Biochemist: The target is a bacterial DUF3263 domain-containing protein, and the binder is a nanobody, numbered sequentially along its chain.

Target: MGGDGGLTGEEVAVLALERRGWATPGAKERAIREELGLAPVRYYQLLNALLDAPRALAHDPVTVNRLRRVREVRRAERA

Starting design: QVQLQESGGGLVQAGGSLRLSCAASGRISPILSMGWYRQAPGKEREFVATITLGGRTKYADSVKGRFTISRDNAKNTVYLQMNSLKPEDTAVYYCAASTSFNKGFGEKDDRVDYWGQGTQVTVSS

The two are predicted to dock like this:
Amino acid sequence: MGGDGGLTGEEVAVLALERRGWATPGAKERAIREELGLAPVRYYQLLNALLDAPRALAHDPVTVNRLRRVREVRRAERA
Amino acid sequence: QVQLQESGGGLVQAGGSLRLSCAASGRISPILSMGWYRQAPGKEREFVATITLGGRTKYADSVKGRFTISRDNAKNTVYLQMNSLKPEDTAVYYCAASTSFNKGFGEKDDRVDYWGQGTQVTVSS
């Protein structure tokens, strides 16, 4: 029994928060806590899992592909 | 595209209670804030209550202590528990939703992205 193939409301909101973009890290963190009701650690755990999920890519390919590239650049910088 | 469907309206005696429900459907936009506005005949639509995805609430002064907003995020459903109803609460109650961050609903309804069809609440004395 797999999932329904769609995202939860929380997952949709996580991707939408990333899509919006934020002027400062503080503004982003406030939105995470106040709009989504998530601790930052939990938010980034969800986001990281979403970046690897085919259903998230299907939902918002522009955002997911952008964030995957950011992650790849960071990996390359550490190498 | 978000669609909102209200239910639970009706006729009730003053001092009574009603519980309104509003289910949201749609898959692409995040449903961040949900809330309720109301409009009595011949009057402008007025703010009643709002709740964010994270559970933060706001109420109009006229309903504080009598109305409680809540939501079930798994069902994308918002509720309005209305206690100690007065004839002045008679109105069409509209469900409202926002898909924009850092918006709160207030006395102006220009922050609402989607509206329901409305459900009638009539409080007789």

How does the nanobody sit?

Structural biologist: Against a largely helical surface. In its CDR3 loop, F101 nestles among target A16, L17, R20, W22, E35 and L36, while the N102 backbone hydrogen-bonds to target E35. P30 in CDR1 rests on target V12, A13 and A16. In CDR2, L53 meets target L36, and G54 pairs its backbone with that of target E35. All structures and outcomes here come from computation, not measurement.

Biochemist: Call the best design at each point the parent sequence. Would it bind better or worse after P30L and R56N?

Structural biologist: Far worse, by prediction. P30 lies against target V12, A13 and A16, and R56 in CDR2 grazes target E34. The variant cannot be placed reliably. Proline's rigid ring may help shape CDR1, but either swap could be responsible.

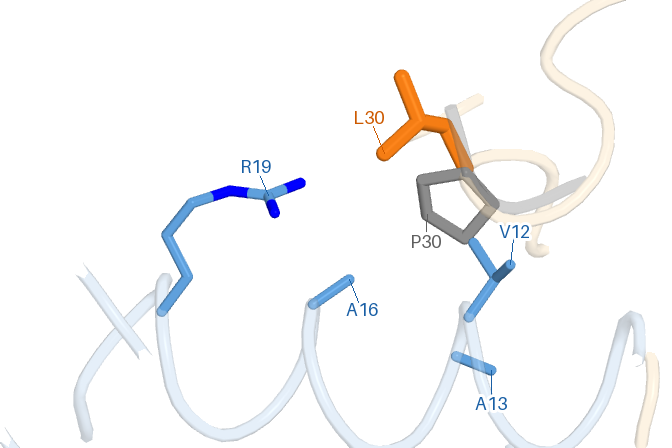
P30L overlaid on the parent's pose near target V12, A13, A16 and R19, with the old side chain gray, the new orange and target residues blue. The close-ups each come from a single predicted structure, whose polar contacts are dashed; the description keeps to bonds found in a majority of the models.

Biochemist: How does a variant with L32V and N102Y compare with the parent sequence?

Structural biologist: It should bind much more weakly. L32 in CDR1 brushes target A13, and N102 bonds to target E35 through its backbone. Tyrosine could in principle keep that bond, but there is no dependable pose to show whether it does.

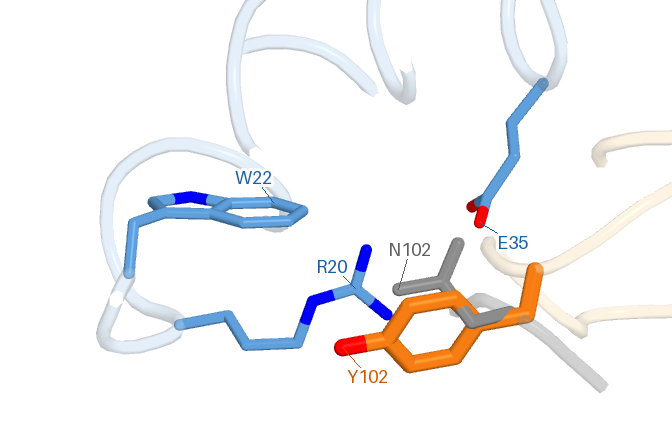
N102Y with target R20, W22 and E35.

Biochemist: Do I28S and P30A make a weaker or stronger partner?

Structural biologist: Weaker, the prediction suggests. I28 in CDR1 skims target V12 and H59, beside the hydrophobic patch under P30. Both swaps shed nonpolar surface and may loosen the loop, though the new contacts are uncertain.

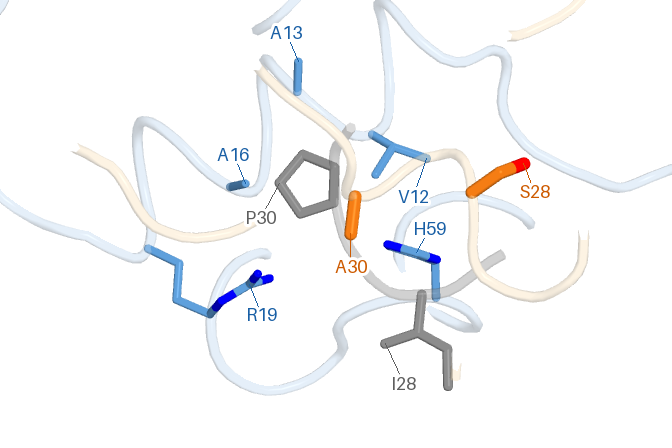
P30A and I28S overlaid on the parent's pose, with target V12, A13, A16, R19 and H59.

Biochemist: Would a variant with P30N and K103Y outcompete the parent sequence?

Structural biologist: No, it is expected to lose heavily, and its position is unresolved. K103 in CDR3 only glances off target E35. Polar asparagine plausibly suits target V12, A13 and A16 less well than proline, but the bulky tyrosine could also cost something.

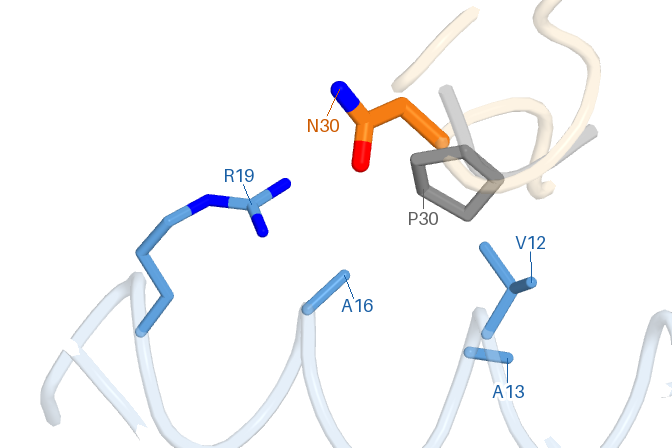
P30N overlaid on the parent's pose, with target V12, A13, A16 and R19.

Biochemist: Up, down or flat: what does L53P do to binding?

Structural biologist: Down, as modelled. Leucine leans on target L36, whereas the variant finds no clear placement. Proline has less reach and restricts the backbone, which might disturb neighboring G54's bond to target E35.

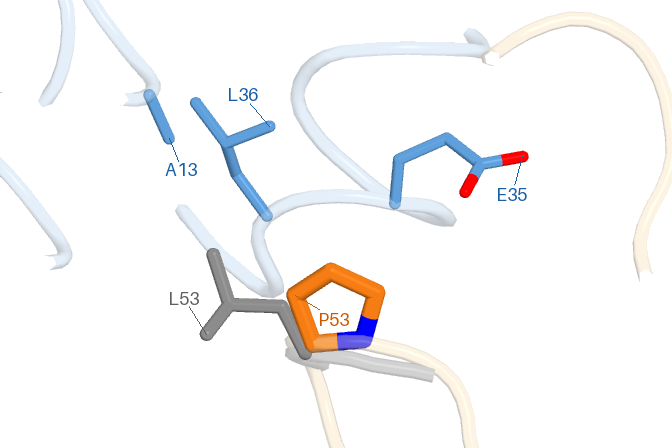
L53P overlaid on the parent's pose, with target A13, E35 and L36.

Biochemist: True or false: P30V with R56S makes a weaker binder.

Structural biologist: True, predicted binding falls sharply, leaving no trustworthy pose. Valine is nonpolar enough for target V12, A13 and A16, so proline's shape may be what counts. Alternatively, R56's light touch on target E34 matters more than it seems.

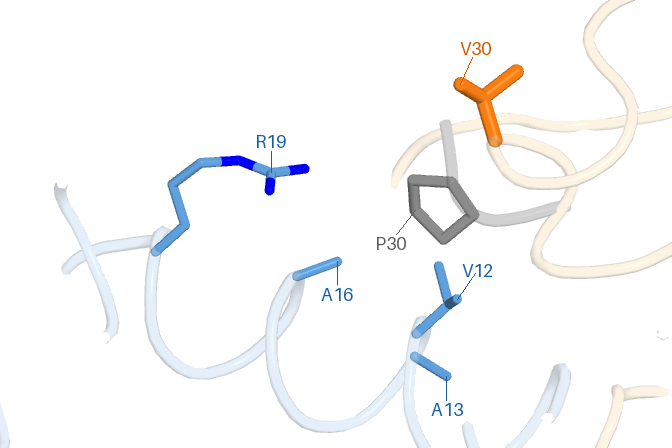
P30V with target V12, A13, A16 and R19.

Biochemist: Better or worse after L32V alone?

Structural biologist: Much worse, computationally, so this swap needs no help from N102Y to do harm. Leucine's faint contact with target A13 doesn't explain that, and the variant's contacts are unclear. Perhaps leucine supports the loop in a way that shorter, beta-branched valine cannot.

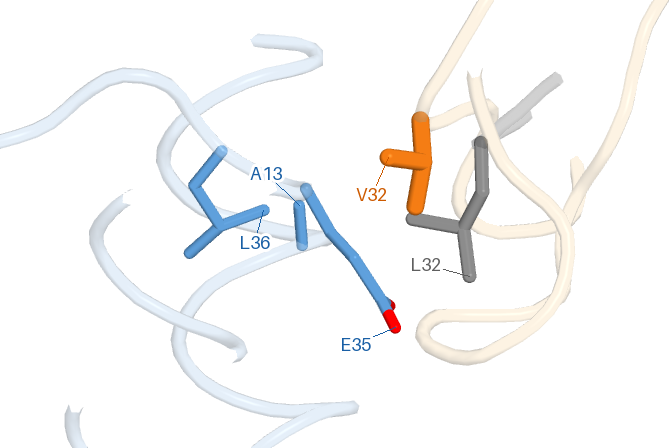
L32V with target A13, E35 and L36.

Biochemist: Describe how a variant with I28G and K103G binds.

Structural biologist: It is predicted to bind more tightly than the parent sequence. Position 28 gives up its marginal contacts with target V12 and H59. Where lysine only brushes target E35, G103 makes a backbone hydrogen bond to it, and binder T52 now rests against that glutamate too. Glycine's flexibility may let CDR3 settle closer, although neither swap is isolated. Both carry forward.

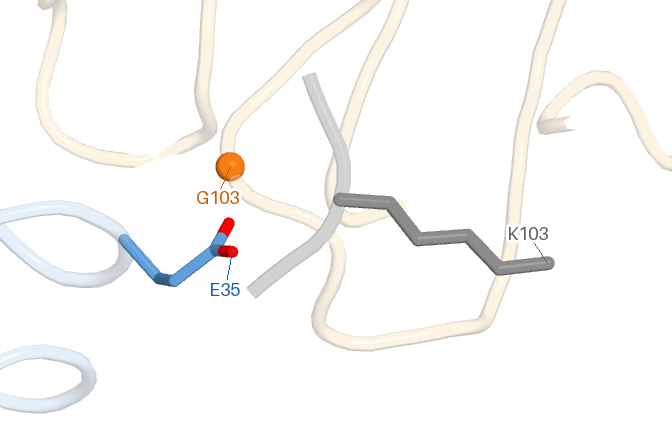
K103G beside target E35, with the previous binder overlaid on the variant's pose.

Biochemist: Is a variant with R27W and L32S a weaker or stronger partner?

Structural biologist: Far weaker, it appears from the prediction, with no settled pose. R27 in CDR1 has no lasting target contact, and L32 just reaches target A13. Lost loop support at 32 would fit both serine and valine, though tryptophan may contribute.

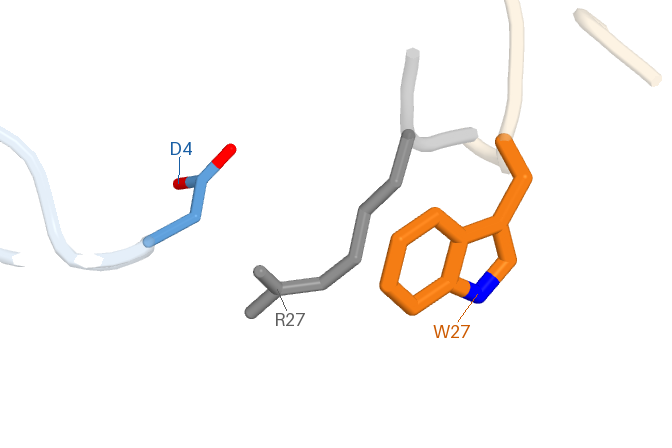
R27W overlaid on the parent's pose, with target D4.

Biochemist: Would F101E with N102K outcompete the parent sequence?

Structural biologist: No, it is predicted to lose badly. The F101 ring fits among target A16, L17, R20, W22 and E35, next to N102's backbone bond. The variant has no convincing placement, but a carboxylate would probably be costly in that partly hydrophobic pocket, close to acidic E35.

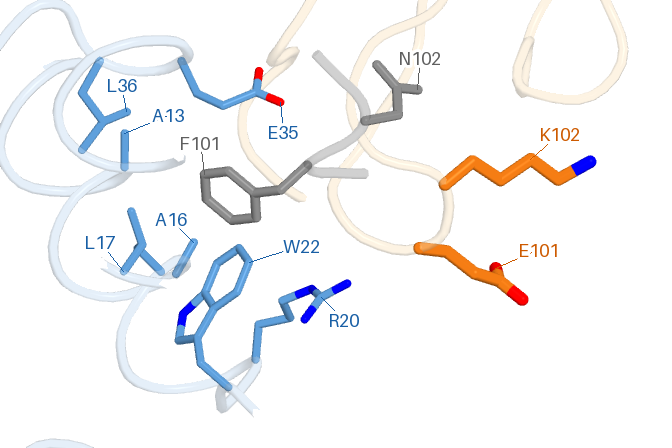
F101E and N102K overlaid on the parent's pose, with target A13, A16, L17, R20, W22, E35 and L36.

Biochemist: Up, down or flat for R56E with G104K?

Structural biologist: Steeply down, by computation. In the current parent sequence, R56 forms a salt bridge with target E34, and G104 in CDR3 grazes target E35. Charge reversal could bring repulsion, and lysine could crowd the loop, but no reliable pose distinguishes these possibilities.

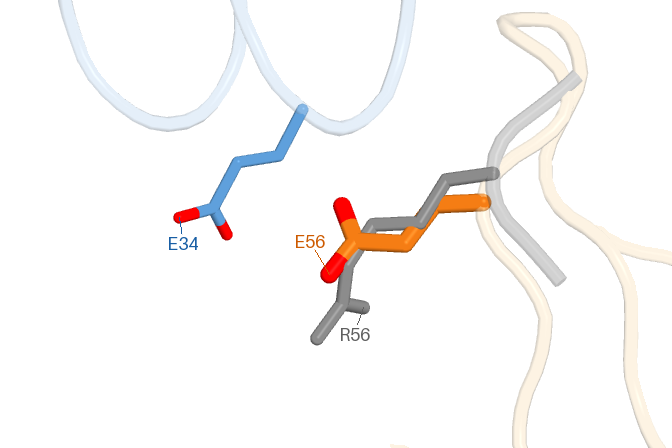
R56E with target E34.

Biochemist: True or false: S100T with F105L weakens binding.

Structural biologist: False, modelled binding strengthens. Neither CDR3 position touches the target consistently beforehand. Afterward, T100 just reaches target E35, while L105 still makes no stable contact. That explains little, so the effect may come through loop shape. Both swaps join the parent sequence.

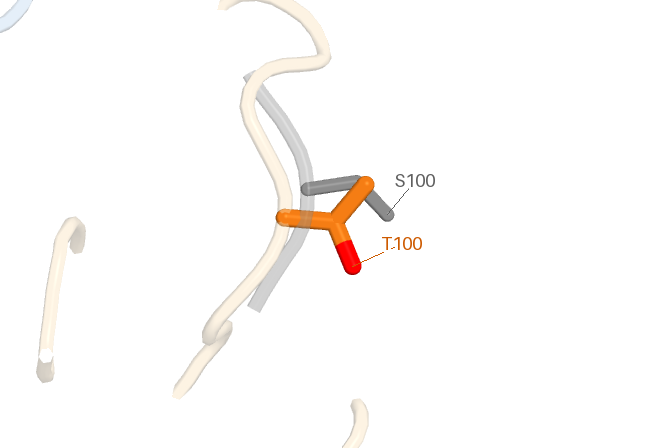
S100T, with no target residue near enough to draw.

Biochemist: Better or worse after L53N and F101V?

Structural biologist: Far worse, according to the prediction, and the binding position becomes uncertain. At this stage L53 shares a backbone hydrogen bond with target E35, while F101 fills its pocket and makes a backbone bond to target R20. Valine probably underfills that pocket, and asparagine removes hydrophobic surface from CDR2.

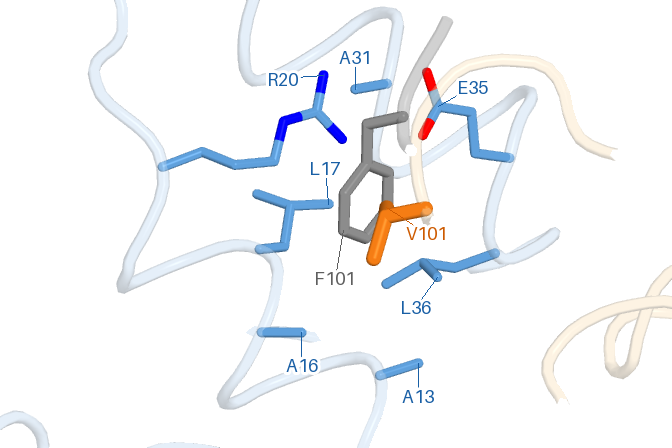
F101V with target A13, A16, L17, R20, A31, E35 and L36.

Biochemist: How does L53I compare with the parent sequence?

Structural biologist: It is expected to bind more tightly. In place of leucine's backbone bond to target E35, isoleucine lies against target G9, E10, A13 and L36. Binder G54 switches its backbone bond from target E35 to L36, and binder T52 now touches L36 and hydrogen-bonds to its backbone. Moving the side chain's branch point seems to reseat CDR2. This swap is kept.

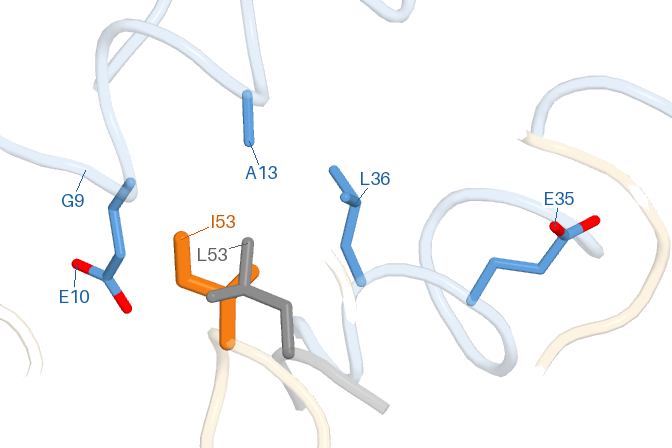
L53I with target G9, E10, A13, E35 and L36.

Biochemist: Does S33D give a weaker or stronger partner?

Structural biologist: A much weaker one, as computed. S33 in CDR1 lightly touches target E35, so aspartate would likely bring two negative charges together. That remains an inference, since the variant cannot be positioned with confidence.

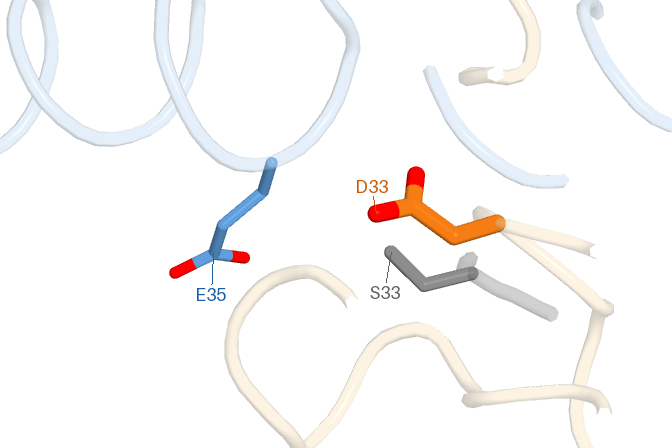
S33D with target E35.

Biochemist: Would P30L with F101L outcompete the parent sequence?

Structural biologist: No, the prediction puts it far behind. L30 keeps proline's contacts with target V12 and A13. L101 still meets target L17, R20, W22 and E35, but loses A16, L36 and the backbone bond to R20. This suggests leucine fills the pocket less well than the ring, though P30L may share the cost.

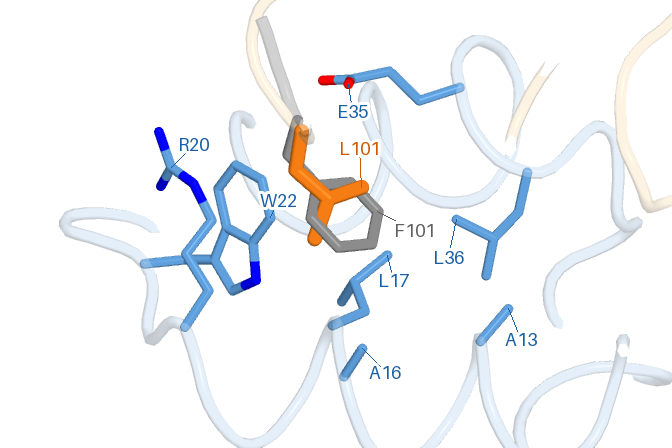
F101L with target A13, A16, L17, R20, W22, E35 and L36.

Biochemist: Which design ranks highest overall?

Structural biologist: The one carrying I28G, L53I, S100T, K103G and F105L. Its predicted binding is far better than the starting design's, and its interface is modelled with confidence.

Final design: QVQLQESGGGLVQAGGSLRLSCAASGRGSPILSMGWYRQAPGKEREFVATITIGGRTKYADSVKGRFTISRDNAKNTVYLQMNSLKPEDTAVYYCAASTTFNGGLGEKDDRVDYWGQGTQVTVSS

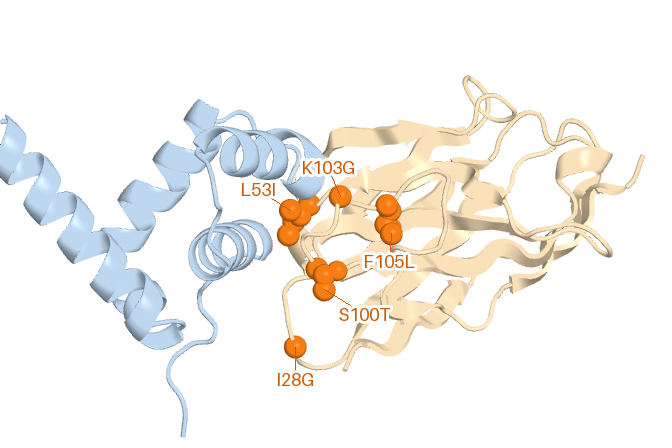
The whole final complex, with the target pale blue, the binder pale orange and side chains that differ from the start as orange spheres.

Biochemist: So what does this target want from a binder?

Structural biologist: The predictions favor well-fitted nonpolar side chains surrounded by backbone hydrogen bonds. That means an aromatic ring at binder position 101 for the pocket around target L17, R20 and W22, isoleucine at 53 against target A13 and L36, and proline at 30 over target V12 and A13. Binder T52 and G54 bond to the backbone of target L36, while the backbones of N102 and a flexible G103 engage target E35.

They also favor keeping binder L32, despite its slight contact, and probably R56, which ends up against target G37. Avoid aspartate at 33 and proline at 53. Acidic residues at 56 or 101, smaller side chains at 101 and replacements for P30 also look unfavorable, although that evidence comes only from paired swaps.